# Mutating a minibinder against a PEP-utilising enzyme domain

The target is a PEP-utilising enzyme C-terminal domain-containing protein from Burkholderiales, and the sequence used here may be just one domain of it. The site lies in its latter half, where a short strand leads through a loop into a helical stretch.

Target sequence: MQSPICMTRFIQQFSIYFSILLINRFDFLSIGTNDLIQYTLAIDRADHAVAHLYDPFHPAILNLLFNIIDQAKRANIPVAVCGEMAGDPSMTKLLLGLGLTDFSMHFSQLLLVKREILKADVGQLRTRIPAVLQAIEPEEQAQALEKLLA

Starting binder: SDSPYLFLTVTKSGDVYEFSASIKKIPDLDEDLIIEDEDEDEEDKEIKKEIKEFMKSGDKNSTLTFIQRVKQ

This is the structural model for those sequences.
């Protein structure tokens, strides 16, 4: 049985351009959001001059996550998110709205994330997510996010 | 950085959530890393107890898997 972690490095190196084209060649897909955010926004989190630009809520990140998750589900391939985002309870509803059902995290976060999942109305999150993804202006996105996470 | 990921899967069928998680024993993990939370319900306490018992076992490369079904 293949380890789910063994495919993460491929995704991390070329995830934006190759994940969709290669998705049918994997038994399991894991999205490394820390690296994905860094490569998509062209930042290095270890570089103090640009670390403040790290934004998991950036529209490019959210749309990419949605597309990868949607394509994996359409291909009937399990998909997980790993990295700080999946273990952050303030991000749990957003990830559920994007369609995520497999979360990889440090075990200390397990019960916090589980509690957020139990609070969530996934159907409602799914209906509200398009407004977040389609927002053009930062204020529009912020309002859509506030409504989604309410 | 060398810690394996814990995977939590959630499935909803009608009013019921099914949680499945796999926890791999990690050499640098300590049972004291499991954070106490005053908002824990009885099911969360039982999961925490199961994790603590797993961490005390002598099998260093074992994996704990649990499945929990919760009505919303």
């Amino acid at each position: 049985m293949q380890s789910p972690i063994c495919m993460t490095r491929f995704i991390q190196q070329f995830s934006i351009y190759f994940s969709i084209l290669l998705i049918n060649r994997f038994d399991f897909l894991s999205i490394g959001t820390n690296d994905l955010i860094q490569y998509t926004l062209a930042i290095d989190r270890a570089d103090h001059a640009v670390a403040h630009l790290y934004d998991p809520f950036h529209p490019a990140i959210l749309n990419l996550l949605f597309n990868i998750i949607d394509q994996a589900k359409r291909a009937n391939i399990p998909v997980a998110v790993c990295g700080e985002m999946a273990g952050d309870p303030s991000m749990t509803k957003l990830l559920l709205g994007l369609g995520l059902t497999d979360f990889s995290m440090h075990f200390s976060q397990l019960l916090l994330v589980k509690r957020e999942i139990l609070k969530a109305d996934v159907g409602q999150l799914r209906t509200r997510i398009p407004a977040v993804l389609q927002a053009i202006e930062p204020e529009e996105q912020a309002q859509a996010l506030e409504k989604l996470l309410a | 950085s060398d810690s394996p990921y814990l995977f939590l899967t959630v499935t909803k069928s009608g009013d019921v959530y099914e949680f499945s998680a796999s926890i791999k024993k990690i050499p640098d993990l300590d049972e004291d890393l499991i954070i106490e939370d005053e908002d824990e319900d009885e099911e969360d306490k039982e999961i925490k107890k199961e994790i603590k018992e797993f961490m005390k076992s002598g099998d260093k490369n074992s994996t704990l898997t649990f499945i929990q079904r919760v009505k919303q």

Every structure and binding verdict here comes from computation, not experiment. A script picks the mutations, and each mutant is compared with the baseline, the best design so far. The binder has 72 residues, so higher numbers always belong to the target, and lower ones belong to the binder unless stated. The starting design has no reliably modelled position on the target.

## 1. I47P + F66G

Should I47P + F66G be adopted, the target is predicted to be held more weakly. Neither design docks convincingly, so contacts cannot explain the difference. Proline in the binder's helix and glycine in its third strand could both unsettle the fold. The starting design remains the baseline.

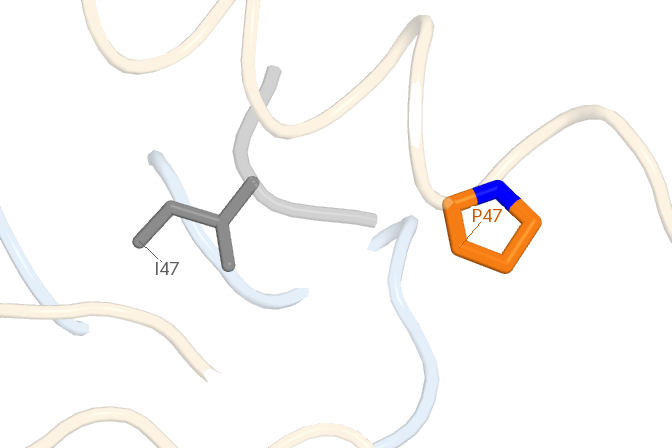
I47P, with the old binder overlaid on the new pose and no target residue close enough to draw; in close-ups, old side chains are gray, new ones orange and target residues blue. The close-ups each come from a single predicted structure, whose polar contacts are dashed; the text counts only contacts that most of the models share.

## 2. Y5N + L6G

The Y5N + L6G variant may well bind far more tightly than the baseline, the models suggest. A defined complex appears. In the binder's first strand, N5 and G6 both form backbone hydrogen bonds with the target's M105. N5 also rests against F107 and hydrogen bonds to its backbone.

Removing bulky side chains plausibly lets this strand get close enough to pair with the target's, though the two mutations' contributions cannot be separated. This becomes the baseline.

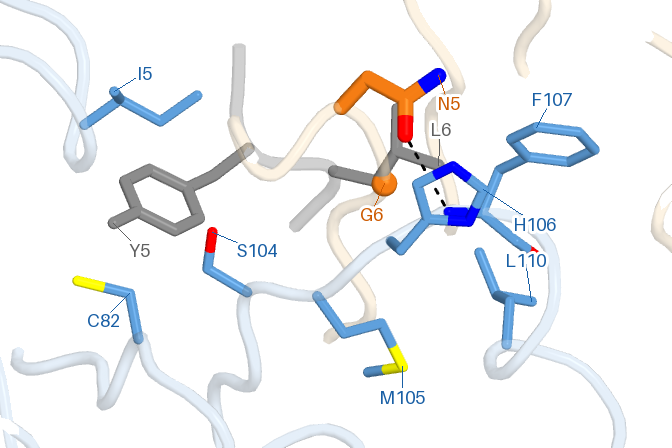
Y5N and L6G beside target residues S104, M105, H106, F107 and L110.

## 3. F7M + F19Y + L29I

The binder with F7M + F19Y + L29I is expected to bind far less avidly than the baseline. It no longer settles on the target. F7, in the first strand, had covered the target's P4, A80 and D102 to S104, while F19, in the second, lay against K114, I117 and L118. Loop residue L29 had no consistent contact. Losing one ring or adding a hydroxyl to the other could be responsible, and the mutant is dropped.

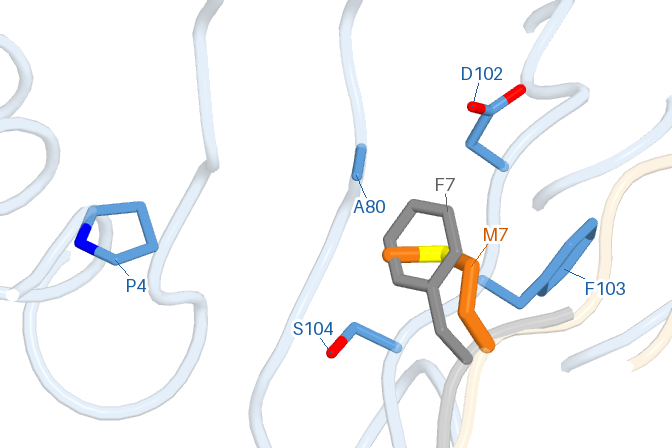
F7M with target residues P4, A80, D102, F103 and S104.

## 4. F7Y + L8I

For F7Y + L8I, the predicted call is worse. Y7 keeps only S104 from the broad patch F7 covered. I8 preserves the backbone pairing with F103 and still meets L110 and V113, but trades K114 for M105 and I117. Nearby, V10 loses side-chain contact with T101. Even conservative changes seem to disturb how this strand sits, so the baseline stays.

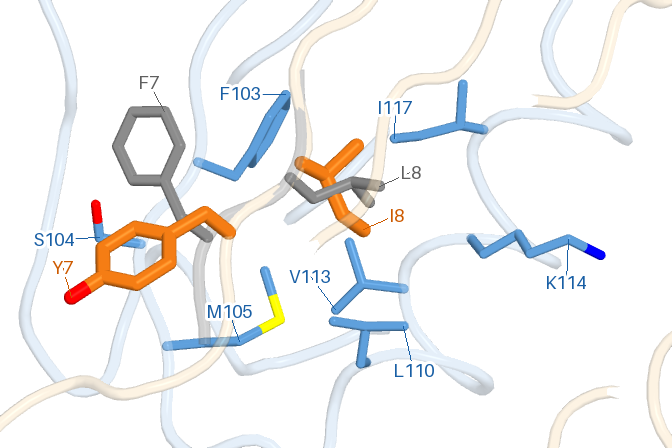
F7Y and L8I among target residues F103, S104, M105, L110, V113, K114 and I117.

## 5. Y17L + E40L

The computed effect of Y17L + E40L on binding is positive. Position 17, in the second strand, shifts its contact from I117 to L118. In the loop, E40 only grazed R115, whereas L40 leans on L111. Both leucines thus meet target leucines, which may bury more nonpolar surface.

Elsewhere, I35 reaches F107, E36 meets L112, and Q72 hydrogen bonds to the L118 backbone, although F7 and I34 give up some contact. Both mutations carry forward.

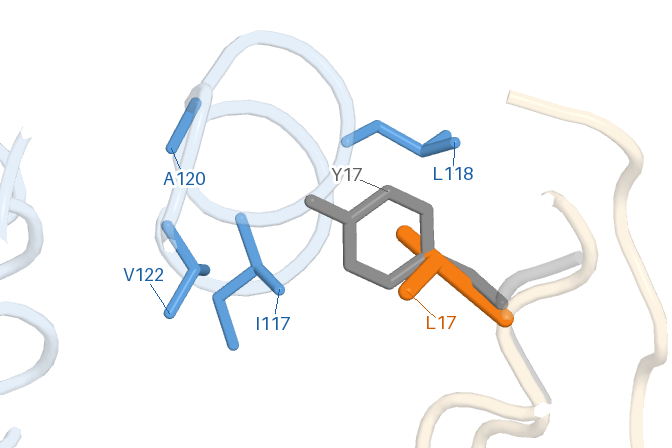
Y17L near target residues I117, L118, A120 and V122.

## 6. S22T + L29M

The sequence containing S22T + L29M is predicted to bind with about unchanged tightness. Position 22, in the second strand, only brushes L110 either way. M29 reaches F107, which L29 did not, and D39 gains a salt bridge with R115. However, I35 moves from F107 to L111 and L112, and L40 and E36 lose their contacts there. The gains and losses may cancel, and the baseline is kept.

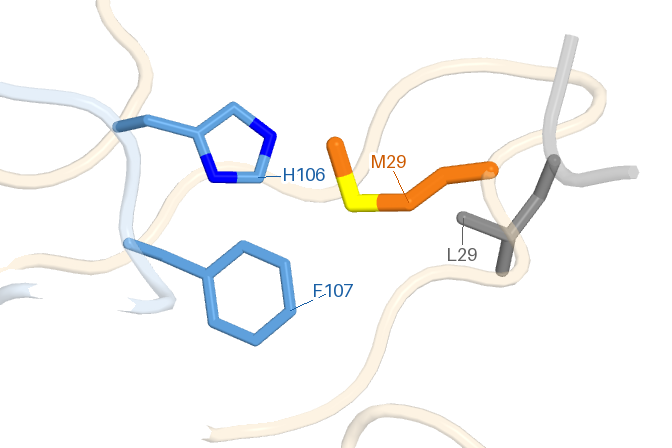
L29M beside target residues H106 and F107.

## 7. V10L + F19S

With V10L + F19S in place, the target is expected to be held far more weakly. The model can no longer place the binder reliably. V10 had paired its backbone with T101 and touched I117. Serine is too small and polar to replace the F19 ring against K114, I117 and L118, which makes it the likelier cause. Neither mutation is kept.

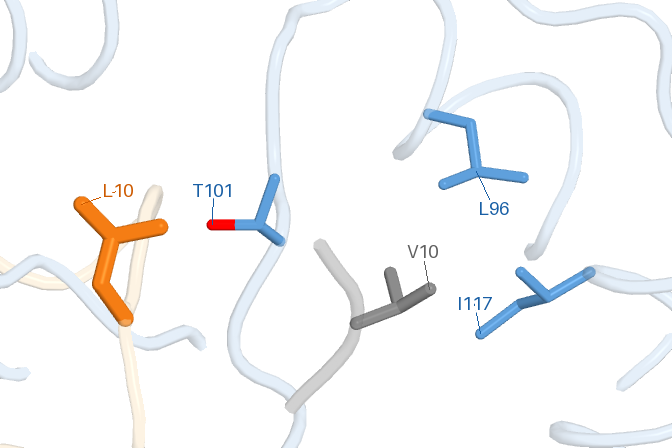
V10L, overlaid on the earlier design's pose, with target residues L96, T101 and I117.

## 8. L8K + I47L

In the modelling, the L8K + I47L variant may well bind far less tightly than the baseline. No dependable complex forms. L8 had tucked against L110, V113 and K114, so lysine would bring a positive charge into a largely nonpolar pocket beside another lysine. I47L, a milder change, alters a helix residue that touched L111. The baseline stands.

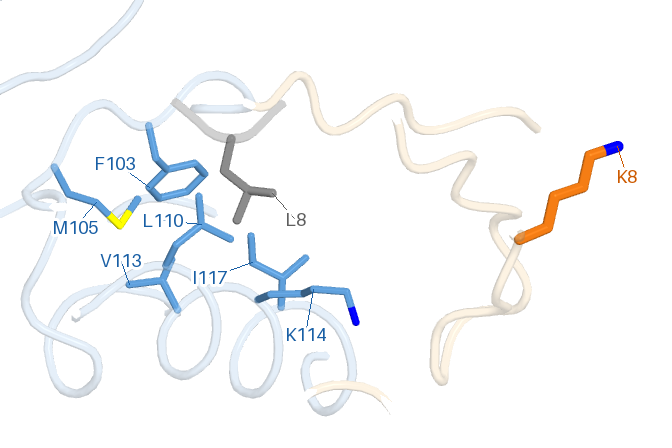
L8K, overlaid on the earlier design's pose, with target residues F103, M105, L110, V113, K114 and I117.

## 9. T9R + E31R + E38D

The binder with T9R + E31R + E38D should, by prediction, bind about as avidly as the baseline. In the first strand, R9 replaces threonine's hydrogen bond to D102 with a salt bridge. Loop position 31 stays marginal, skimming F107 instead of H106. D38 loses the backbone hydrogen bond E38 made to R115, while D39 gains a salt bridge there.

Some nonpolar contacts shift or disappear too, including L17 with L118. The new charge pairs bring no net benefit and are not carried forward.

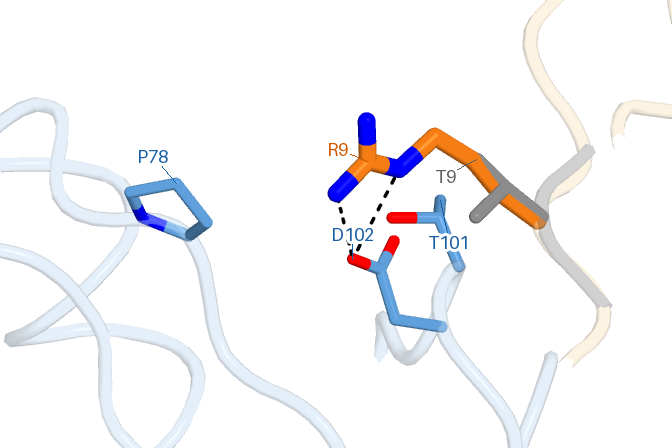
T9R near target residues P78, T101 and D102.

## 10. V10L + Q72V

V10L + Q72V gets a computed call of worse. L10 keeps valine's contacts with T101 and I117, but V72 cannot make the hydrogen bonds that glutamine, at the binder's tail, offered the backbones of L118 and A120. L8 also slips off L110 and V113, and L17 off L118.

The baseline is unchanged. Since the complex survives V10L here, F19S looks more responsible for the collapse of mutant 7.

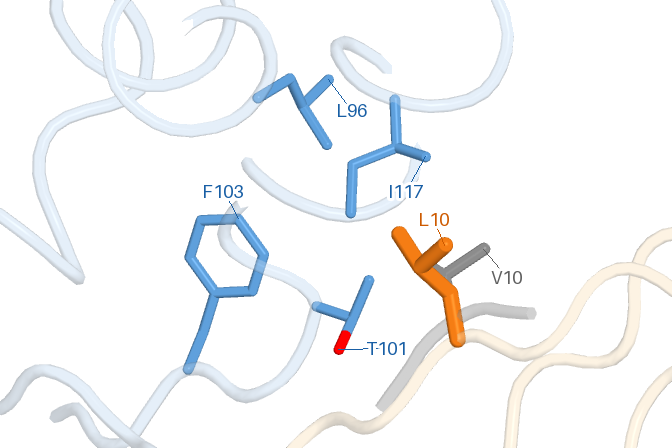
V10L with target residues L96, T101, F103 and I117.

## 11. L8E + I23L

The predicted effect of L8E + I23L on binding is strongly negative. The binder again finds no stable placement. Glutamate might seem a partner for K114, but it would also have to sit against L110 and V113, where burying a charge is probably costly. I23L reshapes a second-strand residue that touched F107 and L110, and may contribute. The mutant is set aside.

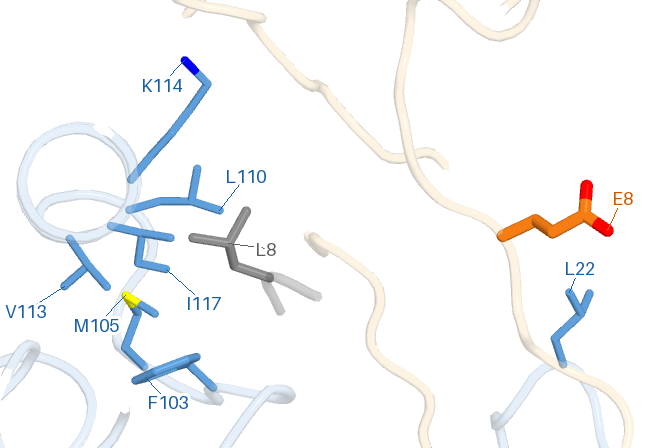
L8E, overlaid on the earlier design's pose, with target residues F103, M105, L110, V113, K114 and I117.

## 12. I34L + M55I + I67T

The sequence containing I34L + M55I + I67T is modelled to bind more tightly. In the loop, I34 only skimmed S108, whereas L34 lies against F107. I55 keeps methionine's contact with that ring from the helix, and position 67, in the third strand, stays out of steady contact.

L29 now reaches F107 too, while I35 leaves it to replace E36 at L112. A better nonpolar enclosure of F107 may explain the gain. All three mutations join the baseline.

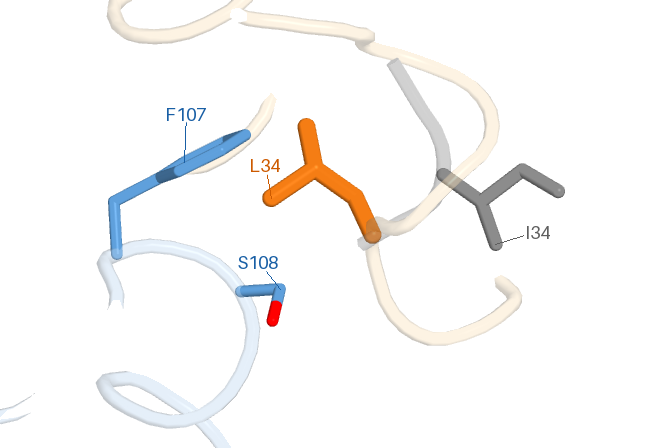
I34L beside target residues F107 and S108.

## 13. L8R + I35L

If L8R + I35L is adopted, the predicted hold on the target is far weaker. The docked arrangement is lost. Arginine puts a large charged group where leucine met L110, V113 and K114, echoing the other charged replacements. I35L also alters the loop's contact with L112, so position 8 cannot take all the blame. The baseline is retained.

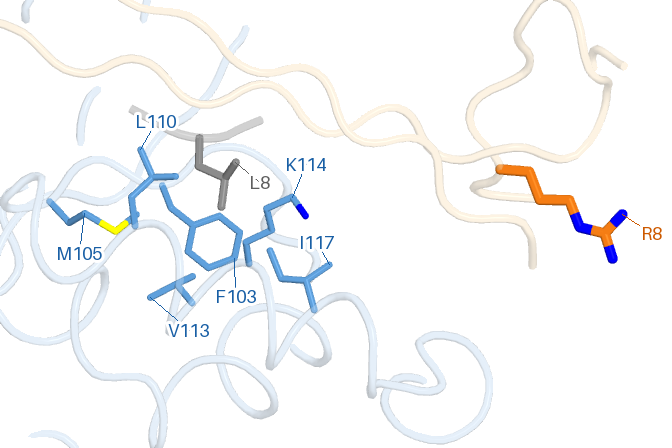
L8R, overlaid on the earlier design's pose, with target residues F103, M105, L110, V113, K114 and I117.

## 14. S1L + L8N + F19L

The S1L + L8N + F19L variant may well bind far less tightly than the baseline, according to the models. It has no credible docked position. S1, at the binder's tip, was barely in reach of E84, so the other two mutations are likelier causes. Asparagine is uncharged but still polar for the L8 pocket, and leucine offers less surface than the F19 ring. None is kept.

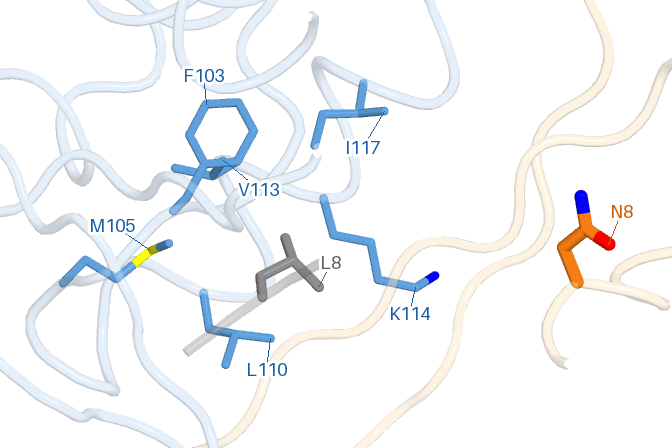
L8N, overlaid on the earlier design's pose, with target residues F103, M105, L110, V113, K114 and I117.

## 15. G6H + V10A

The binder with G6H + V10A is predicted to bind far less avidly than the baseline. H6 keeps the backbone pairing with M105, adds a hydrogen bond involving S104, and touches M105, H106 and F107. But its neighbour N5 loses its hold on both M105 and F107. A10 keeps its backbone bond and its contact with I117, while losing side-chain contact with T101.

Bulk at position 6 may push N5 away, consistent with the starting design's trouble when leucine sat there. The baseline stays.

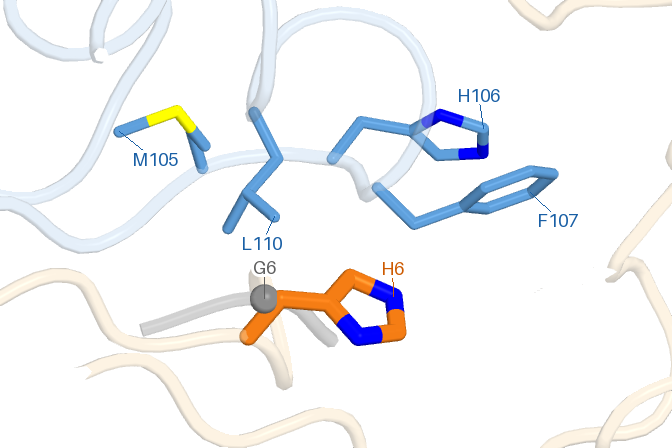
G6H against target residues M105, H106, F107 and L110.

## 16. L29M + E42D

For L29M + E42D, the predicted call is better. M29 touches F107 as L29 did, and helix position 42 has no consistent target contact before or after. Further along the helix, I51 gains contact with L111.

The contacts at the mutated positions do not explain the gain. L29M also appeared in the neutral mutant 6, so any benefit may depend on context or come from E42D. The pair becomes the baseline.

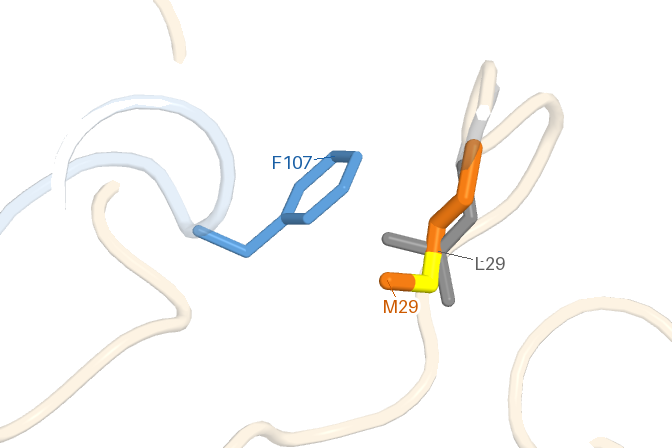
L29M next to target residue F107.

## 17. L34F + I51M

The modelled effect of L34F + I51M on binding is negative. F34 keeps F107 and adds S108, while M51 still meets L111. However, I23 loses L110 and I35 loses L111. The larger ring or longer methionine may displace neighbours that already fit well, and the mutant is not kept.

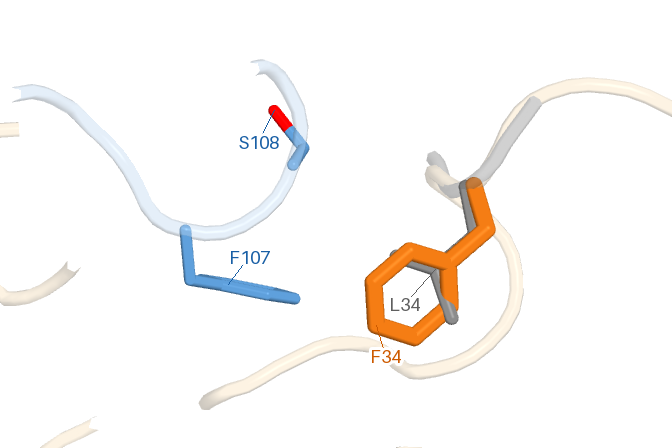
L34F beside target residues F107 and S108.

## The best design

Mutant 16 is the best overall, with a confidently modelled interface and far better predicted binding than the start. It carries Y5N + L6G + Y17L + L29M + I34L + E40L + E42D + M55I + I67T.

Final binder: SDSPNGFLTVTKSGDVLEFSASIKKIPDMDEDLLIEDEDLDDEDKEIKKEIKEFIKSGDKNSTLTFTQRVKQ

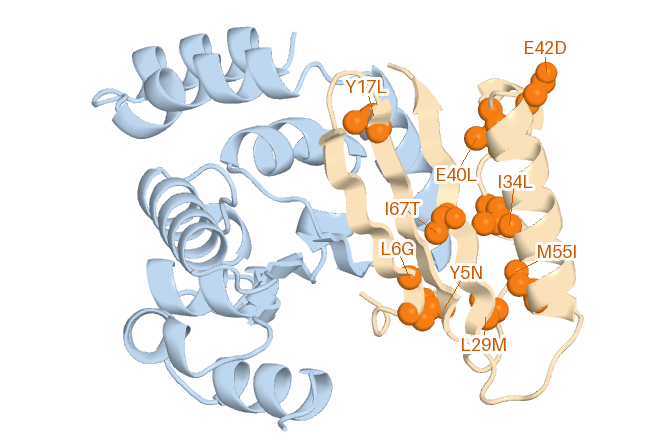
The whole final complex, with the target pale blue, the binder pale orange, and side chains that differ from the start as orange spheres.

## What this target wants

The predictions favor a binder strand that pairs with the target's T101, F103 and M105, with asparagine at binder position 5 and glycine at 6. They favor leucine at 8, against L110, V113 and K114, and phenylalanine at 19, against K114, I117 and L118. Every mutant altering either position is predicted to bind worse, although each carries other mutations too.

Around that strand, the models prefer aliphatic side chains and methionine. Binder positions 23, 29, 34 and 55 surround the target's F107, positions 35, 40, 47 and 51 cover L111, and 17 and 70 meet L118. Polar contacts complete the interface: the binder's T9 with D102, D44 and Q68 with K114, and Q72 with the backbones of L118 and A120.

The predictions argue against charged or polar residues at 8, bulk at 6, and replacing the ring at 19. They also give little reason to add salt bridges or larger side chains when these come at the expense of existing nonpolar contacts.